# Fitting a minibinder to ribosomal RNA large subunit methyltransferase H

How can a small protein cover a greasy surface while accommodating the charges and polar groups around it? That is the problem posed by this site on ribosomal RNA large subunit methyltransferase H from Eubacteriales, where leucines, valine and tyrosines lie beside arginines, glutamates and exposed loop backbone. All structures and binding effects described here come from prediction, not measurement.

Target sequence: MNIICISPLKKLDSPYAEAVREYEKRLGRYCKIKLFSTKSAPPWSPAAEILTITSGLAGAPMLSSEEFAARLAQYGLNGQTRLHFILADGPAVSENCLSLSHAQLSQPLLTVLLYEQIYRAFRIIHRHSYHK

Starting binder, 71 residues: MSLEEELLKEAREFVEELIEKRGKKDVSPAERVEYAKEFVERFKKKYASKSPEQAFELALLAIILAFLKAD

Computed backbone of the complex, before any changes:
């Protein structure tokens, strides 16, 4: 699975960049994952599944780690190989949006939390892989 | 040692205590937010130069990294 995360930020500063790099390293055994700024992101593909990520937005669904893992696993079963996460710069406007926190978080921290949730999801999926 | 380095060390010890009490390492994102609030309260004096928002963000990052290293 190829995962692209798109941030409105041009660059992440330390210690946030270091946290994201650590998650990328650990995720390398499960997927390809890359962080882009909005300006450097590759062109949109109609074959990609797109999820908008936000925080502190009432009405945006929040998923448990198990629910998020199940969604990622379902994309794999459906043959979806490309997944784009859009880190929202303002109120989410997409039907495919998820909130990671009841509290409104800064973009650098929201990015780290997204990476952590992806990591937890793959850990859960691999824990269940022996059931099939 | 920088404030961030001290906070990461303190968060490591705090998380190790939590894992011992809980008997497991798995925590939800919501639980981490609550632990970050608890961490800020415990170490209030170290955050005296920070706004409440900056203190919470640093604490949450420190807690996230501490749980990651415990994994």
């Amino acid at each position: 699975m190829n995962i692209i995360c798109i941030s409105p930020l041009k660059k992440l500063d330390s210690p946030y960049a270091e946290a994201v790099r650590e998650y990328e390293k650990r995720l390398g055994r499960y997927c390809k994952i890359k962080l882009f700024s909005t300006k450097s992101a590759p062109p949109w593909s109609p074959a990609a599944e797109i999820l908008t990520i936000t925080s502190g937005l009432a009405g945006a669904p929040m998923l448990s780690s198990e629910e998020f893992a199940a969604r990622l696993a379902q994309y794999g079963l459906n043959g979806q190989t490309r997944l784009h996460f859009i880190l929202a710069d303002g109120p989410a406007v997409s039907e495919n949006c998820l909130s990671l926190s009841h509290a409104q978080l800064s973009q650098p921290l929201l990015t780290v939390l997204l990476y952590e949730q992806i990591y937890r999801a793959f850990r859960i999926i691999h824990r269940h892989s022996y059931h099939k | 040692m920088s404030l961030e380095e001290e906070l990461l060390k303190e968060a490591r010890e705090f998380v190790e205590e939590l894992i011992e009490k809980r008997g497991k390492k798995d925590v939800s994102p919501a639980e981490r937010v609550e632990y970050a609030k608890e961490f800020v309260e415990r170490f209030k004096k170290k955050y005296a130069s920070k706004s409440p928002e900056q203190a919470f963000e640093l604490a949450l990052l420190a807690i996230i990294l501490a749980f990651l290293k415990a994994d």

Each candidate is made from the current lead, the best design so far, and compared with it. Substitutions are always in the binder.

## Helix 3 and the target's nonpolar face

Problem: What does L61F+K69D do to the starting design?

Solution: Predicted affinity rises, and both substitutions carry forward. Binder Phe61 keeps leucine's contacts with target Pro15, Tyr16 and Val112 and adds Ala19 and Leu109, plausibly filling this nonpolar patch better. Binder Asp69 gives up lysine's faint contact with target Arg26, and binder Asp71 loses its salt bridge to Arg123. Neither substitution can be credited alone.

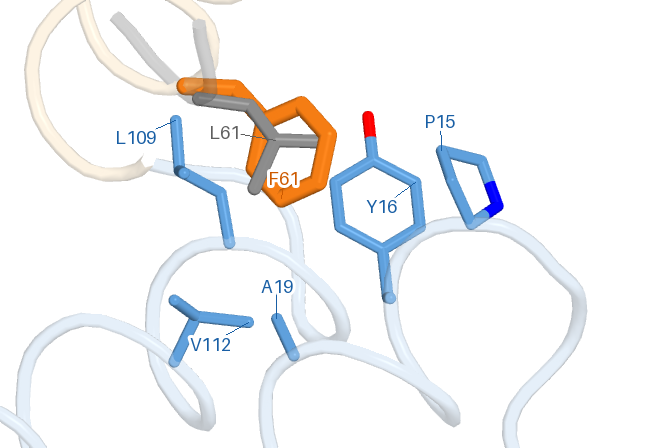
L61F beside target Pro15, Tyr16, Ala19, Leu109 and Val112, with the old side chain gray, the new one orange and target residues blue. Each close-up shows one of several predicted models, with close polar atoms joined by dashes; the text goes by what most predictions agree on, which may be fewer bonds.

Problem: How does L65A fare, one helical turn along?

Solution: Predicted binding is far weaker, so leucine stays. Binder Leu65 only grazes target Ala19, yet the candidate cannot be placed reliably on the target. So light a contact does not explain the loss.

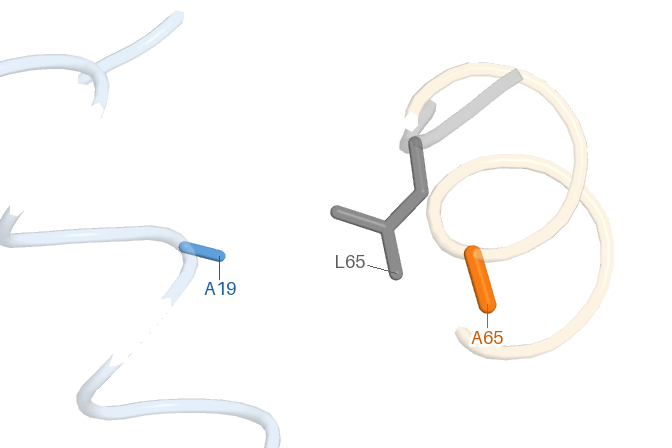
L65A near target Ala19.

Problem: What follows from S28Y+L60Q+L68I?

Solution: Predicted affinity falls sharply, the binding geometry becomes uncertain, and the lead stands. In the lead, binder Ser28 brushes target Ser65, Leu60 rests against target Leu105 and Leu109, and Leu68 meets target Glu22, Tyr23 and Arg26. Added bulk, a polar amide among leucines or altered branching could each be responsible.

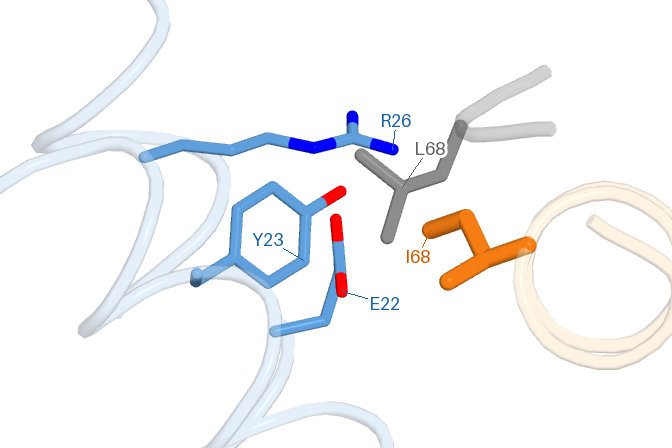
L68I beside target Glu22, Tyr23 and Arg26.

Problem: What is the effect of the hydroxyl added by F56Y?

Solution: Predicted binding is much weaker, and the candidate is dropped. Binder Phe56 lies against target Ala103, but the tyrosine version has no dependable placement, leaving the cause unclear.

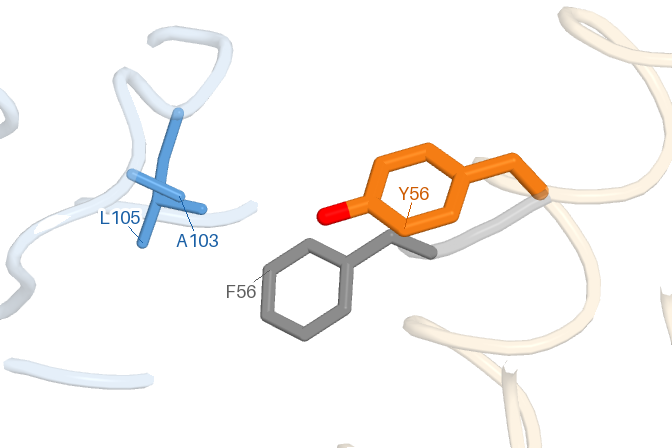
F56Y laid onto the earlier design's pose, near target Ala103 and Leu105.

Problem: How does F56L+E57Q compare?

Solution: Predicted affinity decreases, with no trustworthy model of the complex, so neither is kept. The pair removes the binder's ring beside target Ala103 and the charge of binder Glu57, which hydrogen-bonds to the side chain and backbone of target Ser106. Either loss might matter.

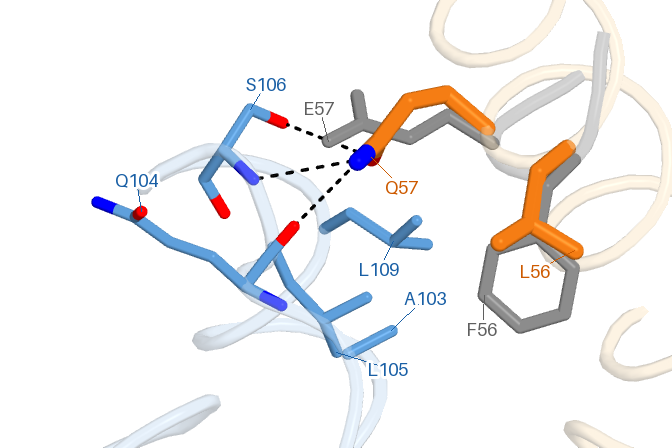
F56L+E57Q beside target Ala103, Gln104, Leu105, Ser106 and Leu109.

Problem: What happens with F61Y?

Solution: Predicted affinity falls steeply, and phenylalanine remains. The candidate's position is uncertain, but binder Phe61 sits among target Pro15, Tyr16, Ala19, Leu109 and Val112, where a hydroxyl may be crowded or shed water without adequate compensation.

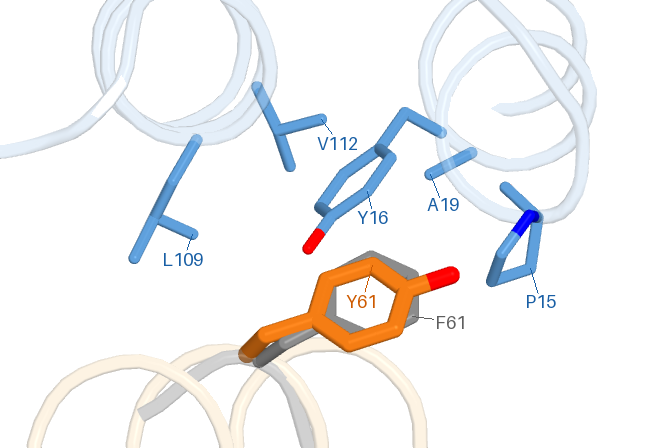
F61Y among target Pro15, Tyr16, Ala19, Leu109 and Val112.

## Helix 2 and the flanks of helix 3

Problem: What comes of removing a charge with R32L?

Solution: Predicted binding is stronger, making this the current lead. Binder Arg32 forms a salt bridge with target Glu116 but also sits near positive Arg120. Leucine only skims target Leu113 and Glu116, while binder Asp71 regains its bridge to Arg123. Relief of repulsion may outweigh the lost ion pair.

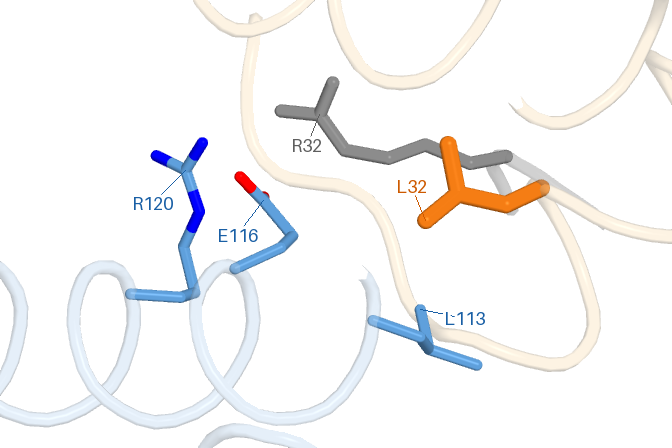
R32L near target Leu113, Glu116 and Arg120.

Problem: How does the larger ring of F56W behave?

Solution: Predicted affinity falls, so the lead is unchanged. Binder Phe56 sits against target Leu105, whereas tryptophan makes only glancing contact with Ala103 and Leu105. The double ring apparently fits less closely.

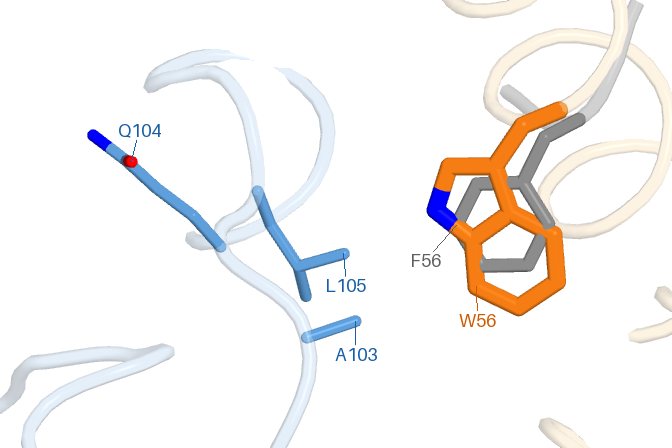
F56W beside target Ala103, Gln104 and Leu105.

Problem: What does shortening a side chain through L68A do?

Solution: Predicted affinity decreases greatly, and the candidate, whose placement is unreliable, is set aside. Binder Leu68 nestles against target Tyr23, Arg26 and Tyr119. A methyl group probably covers too little of that surface.

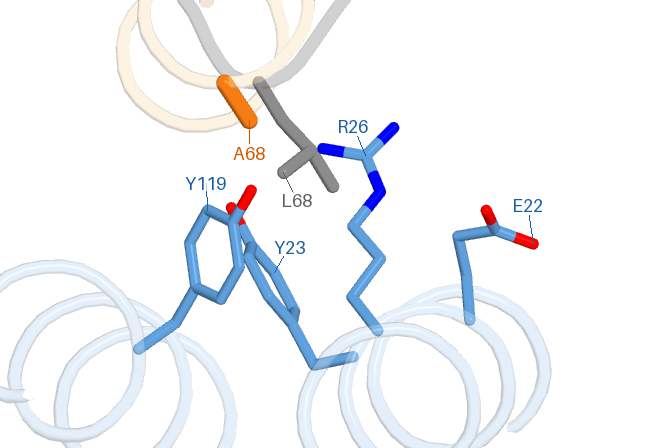
L68A near target Glu22, Tyr23, Arg26 and Tyr119.

Problem: What results from P29A in helix 2?

Solution: Predicted affinity increases, and alanine is adopted. Binder Ala29 retains proline's contacts with target Leu113 and Gln117, adds Leu100, and forms a backbone hydrogen bond to Gln117. Unlike proline, alanine has a backbone NH to donate, which may explain the gain. Binder Asp26 also picks up contact with target Ile124.

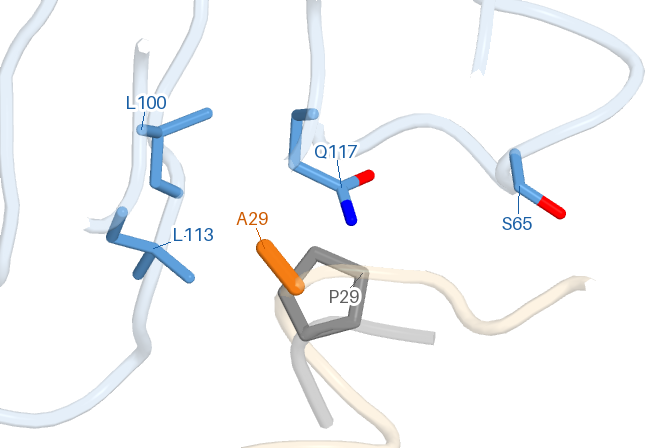
P29A among target Ser65, Leu100, Leu113 and Gln117.

## The target's loops and the binder's periphery

Problem: How does the binder respond to V27A+V33N?

Solution: Predicted binding is stronger, and both join the lead. Binder Ala27 keeps its backbone hydrogen bond to target Gln117 and adds one to Ser65. Where binder Val33 hardly reaches target Ser101, asparagine hydrogen-bonds to it and to the backbone of Leu100. An amide seems suited to this polar loop, though the two contributions cannot be separated.

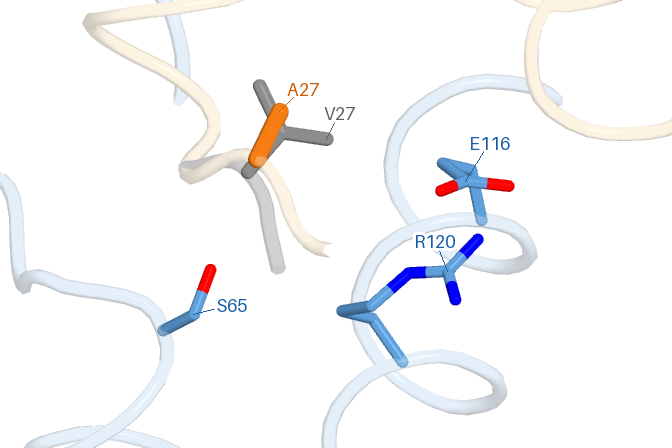
V27A near target Ser65, Glu116 and Arg120.

Problem: What difference does Y47F make?

Solution: Predicted affinity rises, so Phe47 is retained. Neither ring at this binder position touches the target consistently, and the contacts offer no explanation.

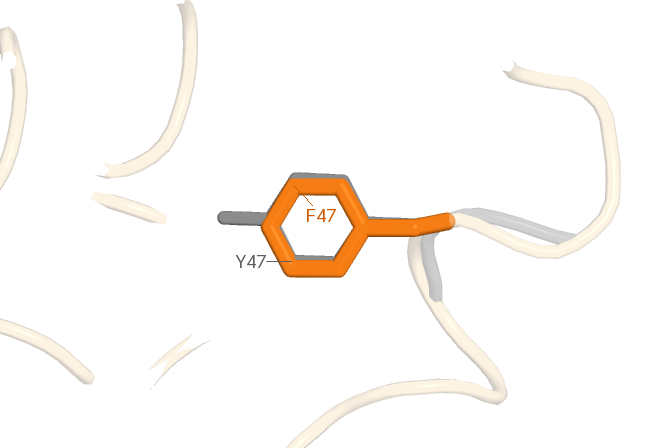
Y47F, with no target residue close enough to be drawn.

Problem: What is the outcome of E17K+K24S+E53Q?

Solution: Predicted affinity increases, and all three carry forward. Binder positions 17 and 24 make no lasting target contact before or after. Binder Gln53, unlike glutamate, hydrogen-bonds to the backbone of target Gln104. Backbone bonding to target Ser65 also shifts from binder Ala27 and Ser28 to Asp26. The Gln53 bond is a possible cause, but is not tested alone.

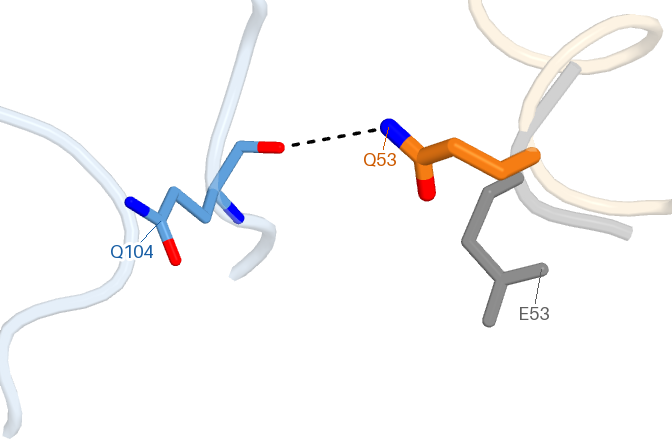
E53Q beside target Gln104.

## Aromatic contacts and the arginine-rich edge

Problem: What does A27H+F61E bring?

Solution: Predicted binding is far weaker, and both are discarded. Binder His27 gains a hydrogen bond to target Glu116, while binder Asp26 loses its salt bridge to Arg120. Binder Glu61 hydrogen-bonds to target Tyr16 but abandons Pro15, Ala19, Leu109 and Val112. Charge in that nonpolar patch is a likely cost, although histidine may share the blame.

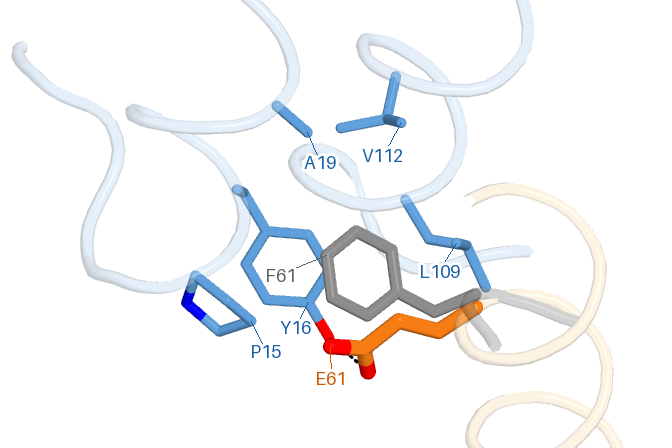
F61E among target Pro15, Tyr16, Ala19, Leu109 and Val112.

Problem: How does F56Y fare in the current lead?

Solution: Predicted affinity is about unchanged, so phenylalanine stays. Binder Tyr56 preserves contact with target Ala103 and Leu105 and adds a hydrogen bond to Ser101, without net benefit. Given the earlier large loss, tolerance of this hydroxyl seems to depend on the rest of the binder.

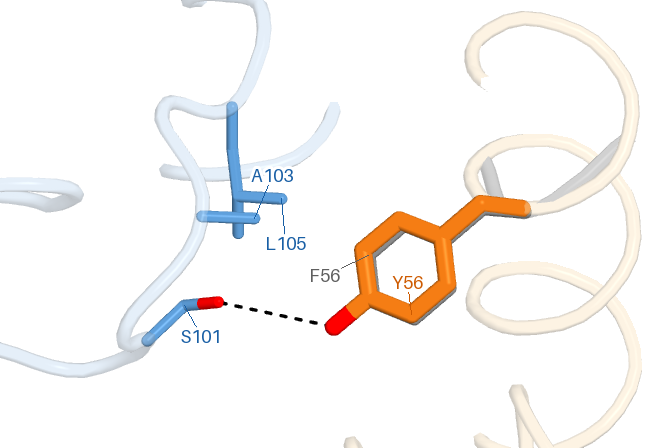
F56Y beside target Ser101, Ala103 and Leu105.

Problem: What changes with L68F?

Solution: Predicted binding holds roughly steady, and the lead keeps leucine. Both binder residues contact target Glu22, Tyr23 and Arg26 and make a backbone hydrogen bond to Arg26, suggesting that either bulky hydrophobe can serve.

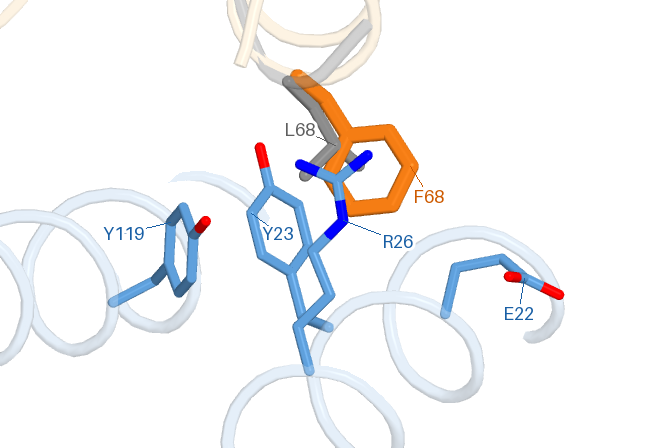
L68F beside target Glu22, Tyr23, Arg26 and Tyr119.

Problem: Where does A27T+L68E lead?

Solution: Predicted affinity falls a long way, so neither is adopted. Binder Thr27 keeps the backbone bond to target Gln117, but binder Glu68 puts negative charge beside target Glu22 and loses close packing with Arg26. Binder Asp26 loses its bonds to target Ser65 and Arg120, and Asp71 its bond to Tyr119. Repulsion is plausible, though threonine may contribute.

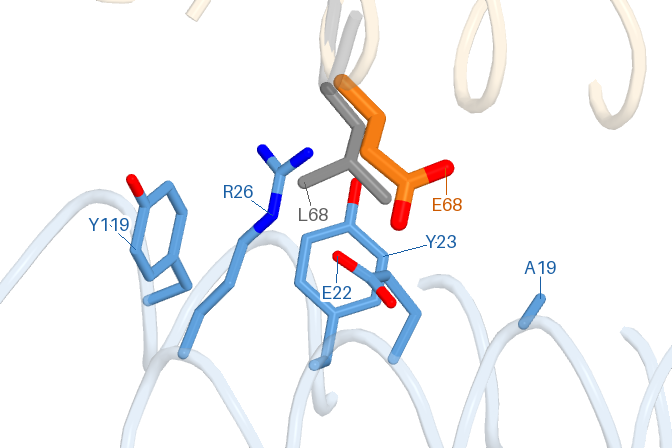
L68E near target Ala19, Glu22, Tyr23, Arg26 and Tyr119.

Problem: What does E4K+D71N do?

Solution: Predicted binding is weaker, and the lead stands. Binder position 4 has no steady target contact either way. Binder Asn71 hydrogen-bonds to target Arg120 but forfeits aspartate's salt bridges to Arg120 and Arg123 and its hydrogen bond to Tyr119. This suggests the edge prefers an acid, although Lys4 may also matter.

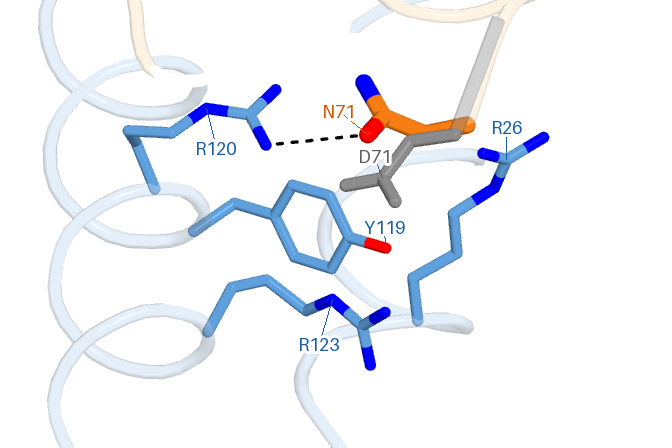
D71N near target Arg26, Tyr119, Arg120 and Arg123.

## What this target wants from a binder

The best design carries E17K+K24S+V27A+P29A+R32L+V33N+Y47F+E53Q+L61F+K69D. Its predicted binding is far stronger than the starting design's, and its interface is modelled with confidence.

Final sequence: MSLEEELLKEAREFVEKLIEKRGSKDASAAELNEYAKEFVERFKKKFASKSPQQAFELALFAIILAFLDAD

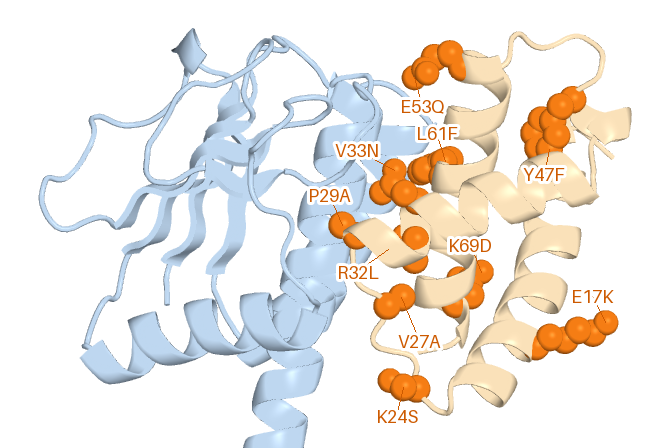
The final complex, with the target pale blue, the binder pale orange and side chains that differ from the start as orange spheres.

The predictions favor a nonpolar face on binder helix 3. Phe61 covers the target patch around Tyr16 and Val112, leucine or phenylalanine at 68 covers Tyr23, and Phe56, Leu60 and Ile64 meet the stretch from target Ala103 to Glu116. Leu65 is worth keeping despite its light contact.

Around that face, they favor Ala29 with its backbone free to bond to target Gln117, and leucine over arginine at 32. The best design also places binder Asn33, Gln53 and Glu57 along the target loop from Leu100 to Ser106, and Asp26 and Asp71 against target Arg120, Arg123 and Arg127, although these roles are not tested singly.

The predictions argue against tyrosine at binder position 61, tryptophan at 56 and alanine at 65 or 68. Less certainly, they disfavor glutamate at 61 or 68 and neutralizing Glu57 or Asp71. On this target, an added hydrogen bond does not by itself ensure stronger predicted binding, especially when it comes at the expense of nonpolar contact.